The target is a phage protein from Clostridia.

Target sequence: MNIVDVFTKSITNDEIEHKYEYRITKSNIEIYNYGVNNDVQSYGIEIERKDILNGKTINLERDSVYNISPHRHKVQQLTKLLYDNEVSPINAIEILGDYVDEYIIDFDNVLKEISIG

Starting minibinder sequence: NEYENMSIEELLKRLAKEFNEFARRHKEKSKSIDRLIEKVMKGLKNGEVESEEYKEKLKKLLVAIQVFRQRPPPEGSKKIMEIIRELEKFLE

Computed backbone of the complex, before any changes:
């Protein structure tokens, strides 16, 4: 698994810096299809928020959703949604749920394009 | 393995059970997979197993479950994969 993009935003409230980091991940997953294992590239999101006071990290939240879609552009759109709305790790998982569910079938479509002869 | 002699109906019922337990354990739900399970079970009861349309729905279900079980945290379910391998035999 590799991180292929990172988007960082900081917001300071009452001397506390909230540093958000949204990372697009790239993974190789194996899917058994018609008697063979196929390697499929998939994309996911890692979300991190650090709260920093006087140069010290006083809180850290981290969560992730891997293997959202085989299509990078769909995951880029989701990452932009999280970034633009300053979505925390806890809230990101709830927001992403319906998109993850919608995109899961894309993997079958990619496998149809992979011909095994 | 314990699934090798099961009918397609028994395999699908067991797959649905194992998927629901996996989803519950990870506190995740998939409306798309639940709908696919329902459609595949309905087609079986309607005698549609040999049609290409049914086989396509079954294939989509098997692929979707494989992707779902590799989501966070990444872990494999041995039982789910054993059931999927047996169900693949009914696609060709």
């Amino acid at each position: 698994m590799n991180i292929v993009d990172v988007f960082t935003k900081s917001i300071t409230n009452d001397e506390i810096e909230h540093k958000y980091e949204y990372r697009i991940t790239k993974s190789n997953i194996e899917i058994y299809n018609y008697g063979v294992n196929n390697d499929v590239q998939s994309y996911g999101i890692e979300i991190e928020r650090k709260d920093i006071l006087n140069g010290k990290t006083i809180n850290l939240e981290r969560d992730s959703v891997y293997n959202i879609s085989p299509h990078r552009h769909k995951v880029q759109q989701l990452t932009k949604l999280l970034y633009d709305n300053e979505v925390s790790p806890i809230n990101a998982i709830e927001i992403l749920g319906d998109y993850v569910d919608e995109y899961i079938i894309d993997f079958d479509n990619v496998l149809k394009e992979i011909s095994i002869g | 393995n314990e699934y090798e002699n099961m009918s397609i109906e028994e395999l699908l019922k067991r797959l649905a059970k194992e998927f629901n337990e996996f989803a519950r354990r990870h506190k995740e739900k998939s409306k798309s997979i639940d709908r696919l399970i329902e459609k595949v079970m309905k087609g079986l009861k309607n005698g549609e197993v040999e049609s290409e349309e049914y086989k396509e729905k079954l294939k989509k279900l098997l692929v979707a479950i494989q992707v779902f079980r590799q989501r966070p945290p990444p872990e494999g379910s041995k039982k789910i994969m054993e059931i999927i391998r047996e169900l693949e035999k009914f696609l060709e």

All structures and effects on binding here are computed rather than measured, with each outcome judged from a predicted interface.

The first variant is Lys59Asp/Gln66Met/Pro72Ala. In the starting binder, Lys59 hydrogen-bonds to target Asn33 and rests on Tyr34, Gln66 lies against target Ile31 and Tyr32 and bonds to the Tyr32 backbone, and Pro72 touches target Tyr66. The variant ranks far worse, so the starting design remains the parent, the best design so far. The pose shifts, Met66 lacks the backbone bond, and Ala72 makes no steady contact. Asp59 still bonds to Asn33 but sits near target Asp108. Charge repulsion and the lost bond are both plausible causes.

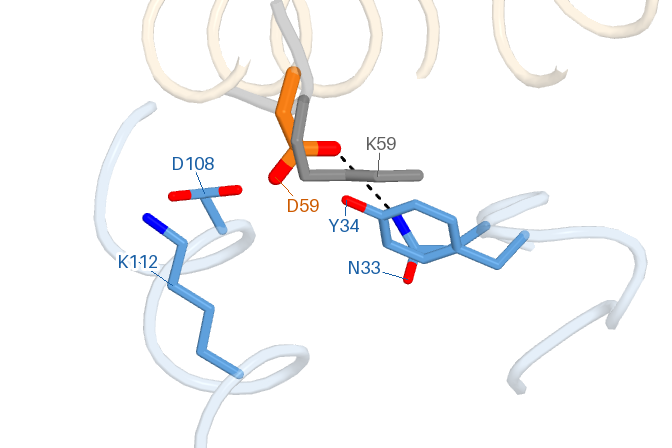
Lys59Asp beside target Asn33, Tyr34, Asp108 and Lys112, with the old side chain gray, the new one orange and target residues blue. Throughout, dashed lines are the polar contacts of just the one model drawn; the text counts only contacts that most of the models share.

Glu88Arg reverses a charge in binder helix 4, where the glutamate contacts target Tyr32 and Asn33 and hydrogen-bonds to the Tyr34 backbone. The edit is predicted to impair binding. Arginine keeps only the Tyr32 contact, which suggests that the hold on Asn33 and Tyr34 is useful.

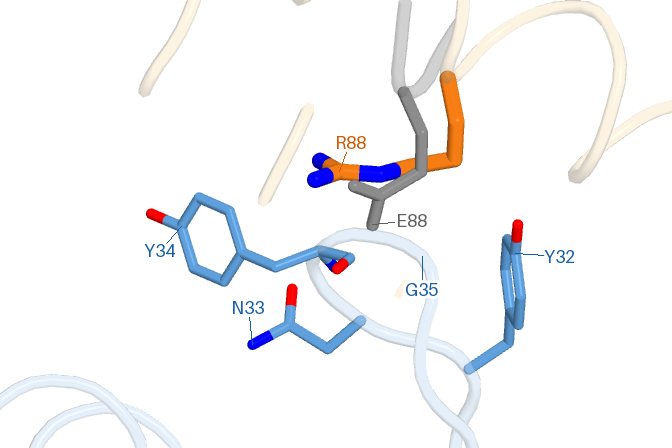
Glu88Arg with target Tyr32, Asn33, Tyr34 and Gly35.

Phe68Trp enlarges a helix 3 residue that only grazes target Ile104. It ranks worse than the parent. The tryptophan brushes target Val100 instead, and such faint contacts do not explain the loss.

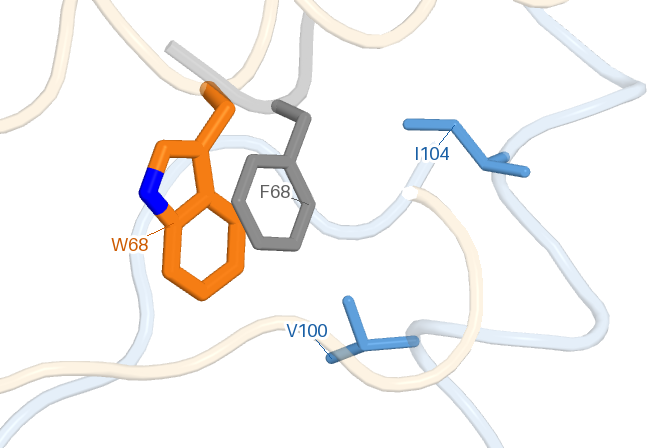
Phe68Trp near target Val100 and Ile104.

Pro72Ala, now alone, replaces the loop proline that leans on target Tyr66. The result is a large predicted gain, and this variant becomes the parent. Ala72 has no stable contact of its own, but binder Arg71 gains a hydrogen bond to the backbone of target Ile68, and binder Glu88 gains one to that of Gly35. Binder Glu56 also no longer sits close to the like-charged target Asp108. Removing the rigid proline may let its neighbours settle better. The earlier triple variant therefore probably suffers from one or both of its other edits.

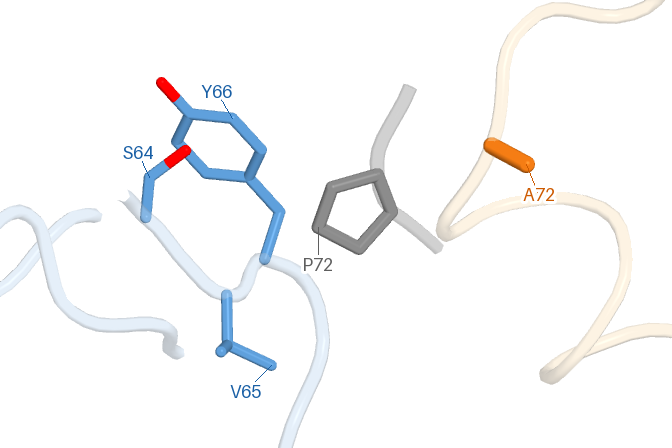
Pro72Ala beside target Ser64, Val65 and Tyr66.

Leu36Met alters a helix 2 residue in marginal contact with target Ile105. Predicted binding is about the same, and the parent stays. Methionine finds no lasting contact, consistent with a peripheral position.

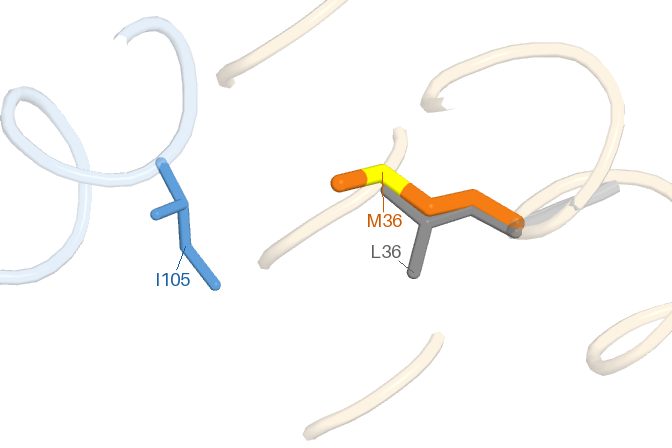
Leu36Met near target Ile105.

Lys59Ser shortens the helix 3 lysine, which in this parent bonds to target Asn33, lies along Asn33 and Tyr34, and forms a salt bridge with Asp108. Predicted affinity increases, and the edit is carried forward. Serine hydrogen-bonds to both Asn33 and Asp108 and still touches Tyr34. Binder Lys60 takes over the salt bridge and bonds to target Asn109, while binder Val63 reaches Asn33. A small, neutral hydroxyl seems to fit well between these polar groups, at least with these neighbours.

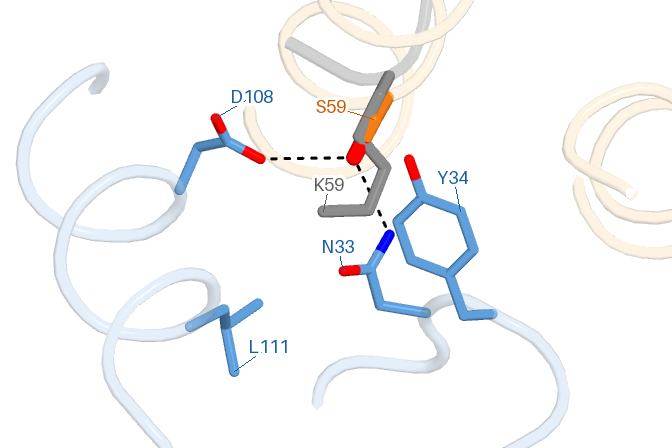
Lys59Ser among target Asn33, Tyr34, Asp108 and Leu111.

Gln66Phe/Arg71Ala/Arg85Val makes three polar residues nonpolar. Gln66 bonds to the backbone of target Tyr32, and Arg85 rests against that same residue. Arg71 hydrogen-bonds to the backbones of target Asn67, Ile68 and Val100 and also contacts Ile104. The predicted loss is large. The binder can no longer be placed reliably on the target, so its new contacts are unknown. Losing the backbone bonds is a likely cause, though no single edit can be blamed.

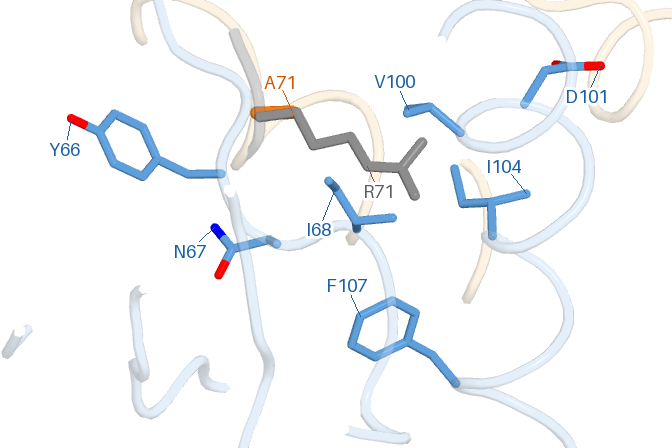
Arg71Ala, with the variant laid onto the parent's pose, near target Asn67, Ile68, Val100 and Ile104.

Ser32Val/Lys60Ala/Glu88Asn spans three binder helices. Ser32 hydrogen-bonds to target Asp101. Lys60 pairs with target Asp108 and bonds to Asn109, but lies near the positive Lys112. Glu88 contacts target Tyr32 and bonds to Asn33 and the Tyr34 backbone. The variant ranks better, and all three edits enter the parent. Val32 holds Asp101 through its own backbone and spreads its contacts to target Glu102, Ile104 and Ile105. Ala60 still touches Asp108, shedding both the polar bonds and the like-charge pairing, and Asn88 keeps the Tyr32 contact and the Tyr34 bond. Added nonpolar packing at position 32 is an attractive explanation, but it is not tested alone.

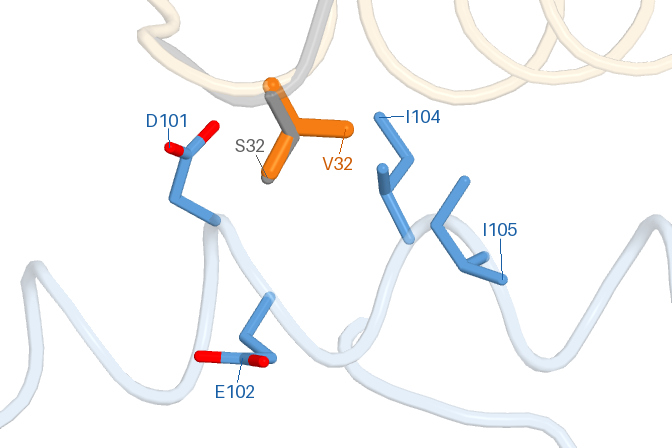
Ser32Val against target Asp101, Glu102, Ile104 and Ile105.

Val63Ile adds a carbon to a helix 3 residue nestled among target Ile31, Asn33, Phe107, Asp108 and Leu111. The ranking is essentially unchanged, so valine stays. Isoleucine meets the same residues, suggesting that this largely hydrophobic patch accepts the extra bulk without rewarding it.

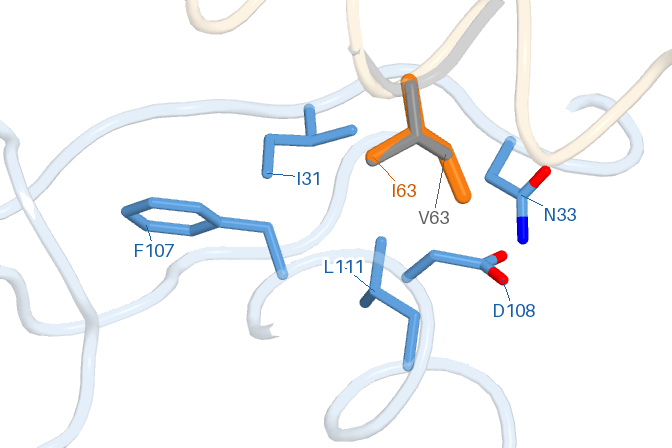
Val63Ile among target Ile31, Asn33, Phe107, Asp108 and Leu111.

In Lys55Gly/Ala64Lys/Leu91Tyr, the outgoing Lys55 skims target Tyr34, Ala64 sits on target Ile104, and Leu91 lies against Tyr34. Predicted binding is much weaker. Lys64 keeps the Ile104 contact and forms a salt bridge with target Asp108, Tyr91 adds a bond to target Asn33, and Gly55 has no steady partner. Elsewhere, binder Val32 loses Ile104, binder Ala60 loses Asp108, and binder Arg71 shifts its packing from target Asn67 to Tyr66. The long lysine may disturb the fit against the target helix, and glycine may destabilize binder helix 3, but their effects cannot be separated.

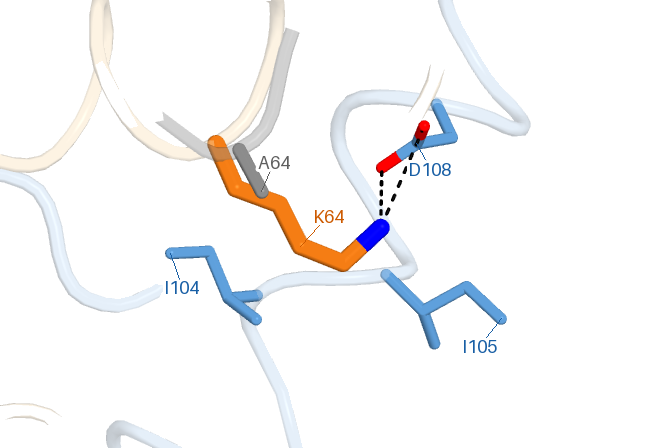
Ala64Lys with target Ile104, Ile105 and Asp108.

Arg71Glu reverses the charge of the helix 3 residue that bonds to the backbones of target Asn67, Ile68 and Val100. Predicted affinity decreases sharply. Glu71 touches only target Tyr66, and the bonds from binder Val32 to target Asp101 and from binder Gln70 to target Glu30 disappear. A new salt bridge from binder Arg35 to Asp101 does not make up for this. Arginine can donate hydrogen bonds to several backbone carbonyls at once and glutamate cannot, so the edit probably removes an anchor.

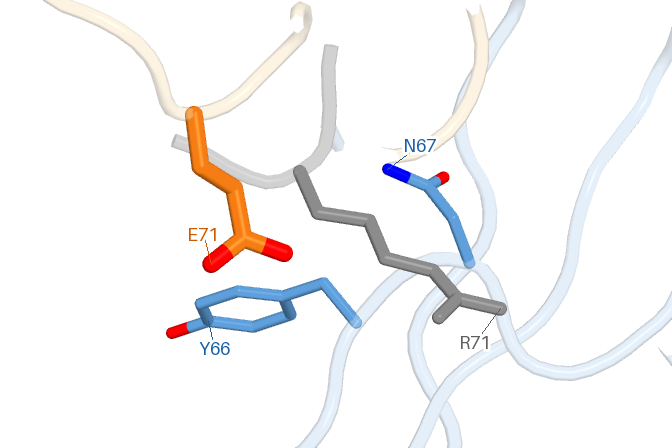
Arg71Glu, with the old binder laid onto the new pose, beside target Tyr66 and Asn67.

Ala60Gly removes the methyl group from a residue resting on target Asp108. The variant ranks level with the parent and is not kept. Glycine hardly reaches Asp108, while binder Asn88 picks up a bond to the backbone of target Gly35. The alanine contact appears to matter little.

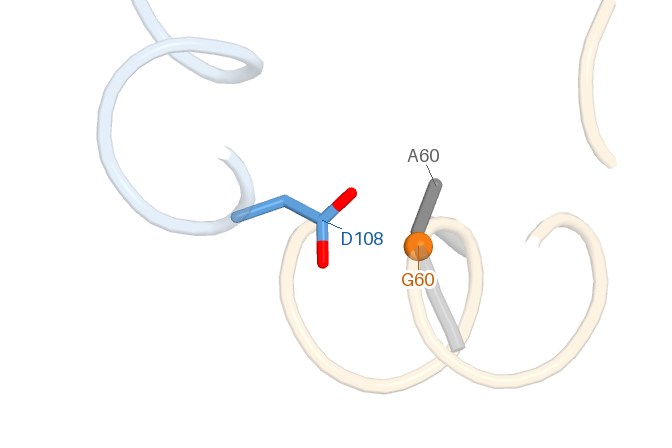
Ala60Gly next to target Asp108.

Met81Leu changes a helix 4 residue that lightly brushes target Tyr32. No real change in binding is predicted. Leucine makes no consistent contact, so this position probably lies outside the working interface.

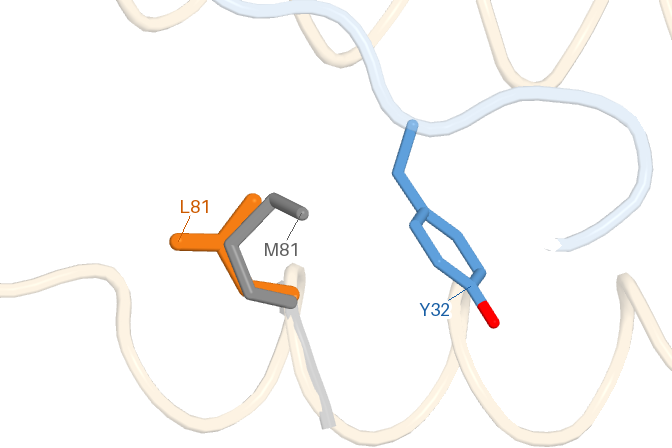
Met81Leu near target Tyr32.

Ala60Arg puts a long, positive side chain where alanine meets target Asp108. Predicted affinity holds steady, and alanine remains. Arginine forms a salt bridge with Asp108, bonds to target Asn109 and touches Ile105, but it also approaches target Lys112. Repulsion and the cost of ordering a flexible side chain may cancel the added contacts.

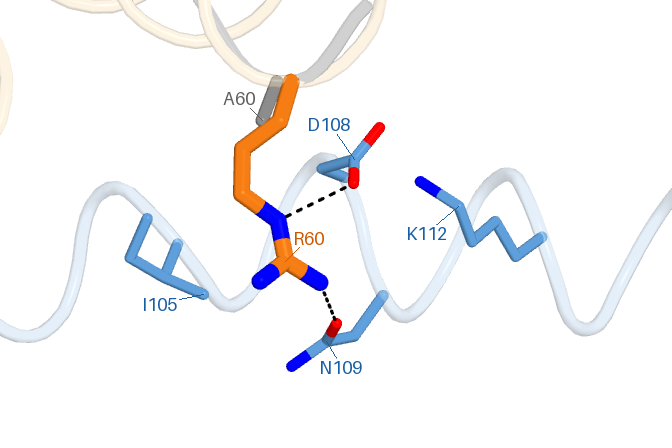
Ala60Arg with target Ile105, Asp108, Asn109 and Lys112.

Ser59Lys/Ala60Lys/Asn88Phe restores two lysines and adds an aromatic ring. In the parent, Ser59 engages target Asn33 and Tyr34, Ala60 touches target Asp108, and Asn88 contacts target Tyr32 and bonds to the Tyr34 backbone. The variant ranks about the same and is set aside. Lys59 trades the Asn33 bond for a salt bridge to Asp108, Lys60 again lies near target Lys112, and Phe88 covers Tyr32, Asn33 and Tyr34. Ring packing may substitute for the backbone bond, although opposing effects among the edits could also be hidden.

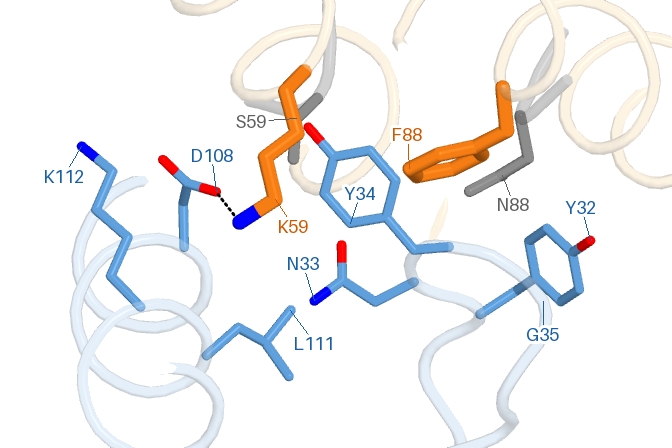
Ser59Lys and Asn88Phe with target Tyr32, Asn33, Tyr34, Asp108 and Lys112.

Ser59Asn/Ala64Ile/Arg71Met runs along helix 3, replacing the serine at target Asn33, the alanine on target Ile104 and the arginine bonded to the target backbone. It is predicted to impair binding severely. Asn59 bonds to Asn33 and Asp108, and Ile64 stays on Ile104, but Met71 reaches only target Tyr66. Binder Val32 again loses its bond to target Asp101. The resemblance to Arg71Glu points to the missing arginine, though bulk at position 64 may contribute.

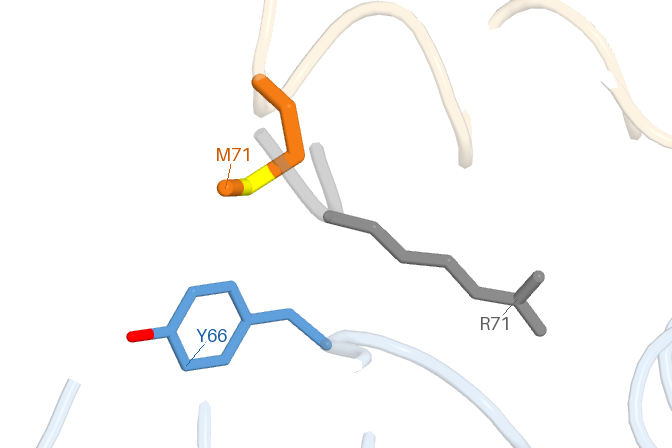
Arg71Met, with the old binder laid onto the new pose, beside target Tyr66.

Gln70His/Asn88Gln/Leu91Phe edits residues facing the target strand and nearby loops. Gln70 touches target Ile29 and bonds to the Glu30 backbone and, through its own backbone, to Asn67. Asn88 contacts target Tyr32 and Tyr34, and Leu91 rests on Tyr34. There is no clear predicted gain or loss. His70 and Phe91 reproduce the old contacts, and Gln88 adds a bond to the Tyr32 backbone and packing with target Asn33. Binder Ser59 and Val63 both lose Asn33, however, and Ser59 also leaves Tyr34, so the changes may offset each other.

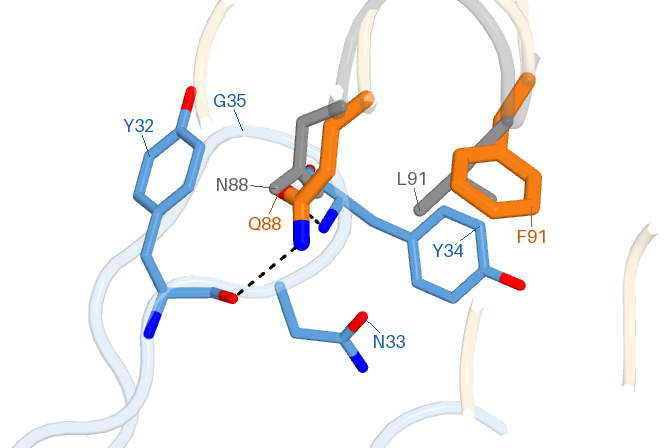
Asn88Gln and Leu91Phe beside target Tyr32, Asn33, Tyr34 and Gly35.

The best design overall carries Ser32Val/Lys59Ser/Lys60Ala/Pro72Ala/Glu88Asn. It ranks far better than the start, and its interface is predicted with confidence.

Final sequence: NEYENMSIEELLKRLAKEFNEFARRHKEKSKVIDRLIEKVMKGLKNGEVESEEYKEKLSALLVAIQVFRQRAPPEGSKKIMEIIRELNKFLE

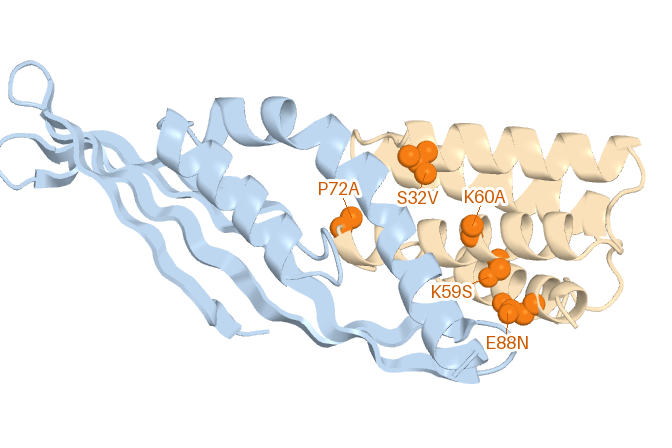
The final complex, with the target pale blue, the binder pale orange and side chains that differ from the start as orange spheres.

Against this target, the predictions favor a compact nonpolar core flanked by hydrogen bonds to the target backbone. Binder Val63, Ala64 and Val67 cover target Ile31, Ile104, Phe107 and Leu111, and binder Val32 extends that cover to Ile105, next to the bonds from binder residues 30 to 32 to target Asp101. Isoleucine serves equally at 63. The clearest preference is for arginine at 71, bonded to the backbones of target Asn67, Ile68 and Val100, with alanine rather than proline at 72. Binder Gln66 and Gln70 hold the backbone of the target strand, and histidine appears acceptable at 70.

Around target Tyr32 to Tyr34, the predictions favor serine at binder position 59, although lysine is tolerated in one combination. They also favor a hydrophobic residue at 91 and a residue at 88 that reaches Tyr34 by hydrogen bonding or ring packing. Position 60 accepts both glycine and arginine, and conservative edits at 36 and 81 make little difference. The changes to avoid are replacing Arg71, arginine at 88 and tryptophan at 68. An acid at 59, nonpolar residues at 66, bulk at 64 and glycine at 55 are also suspect, though that evidence comes only from combined edits.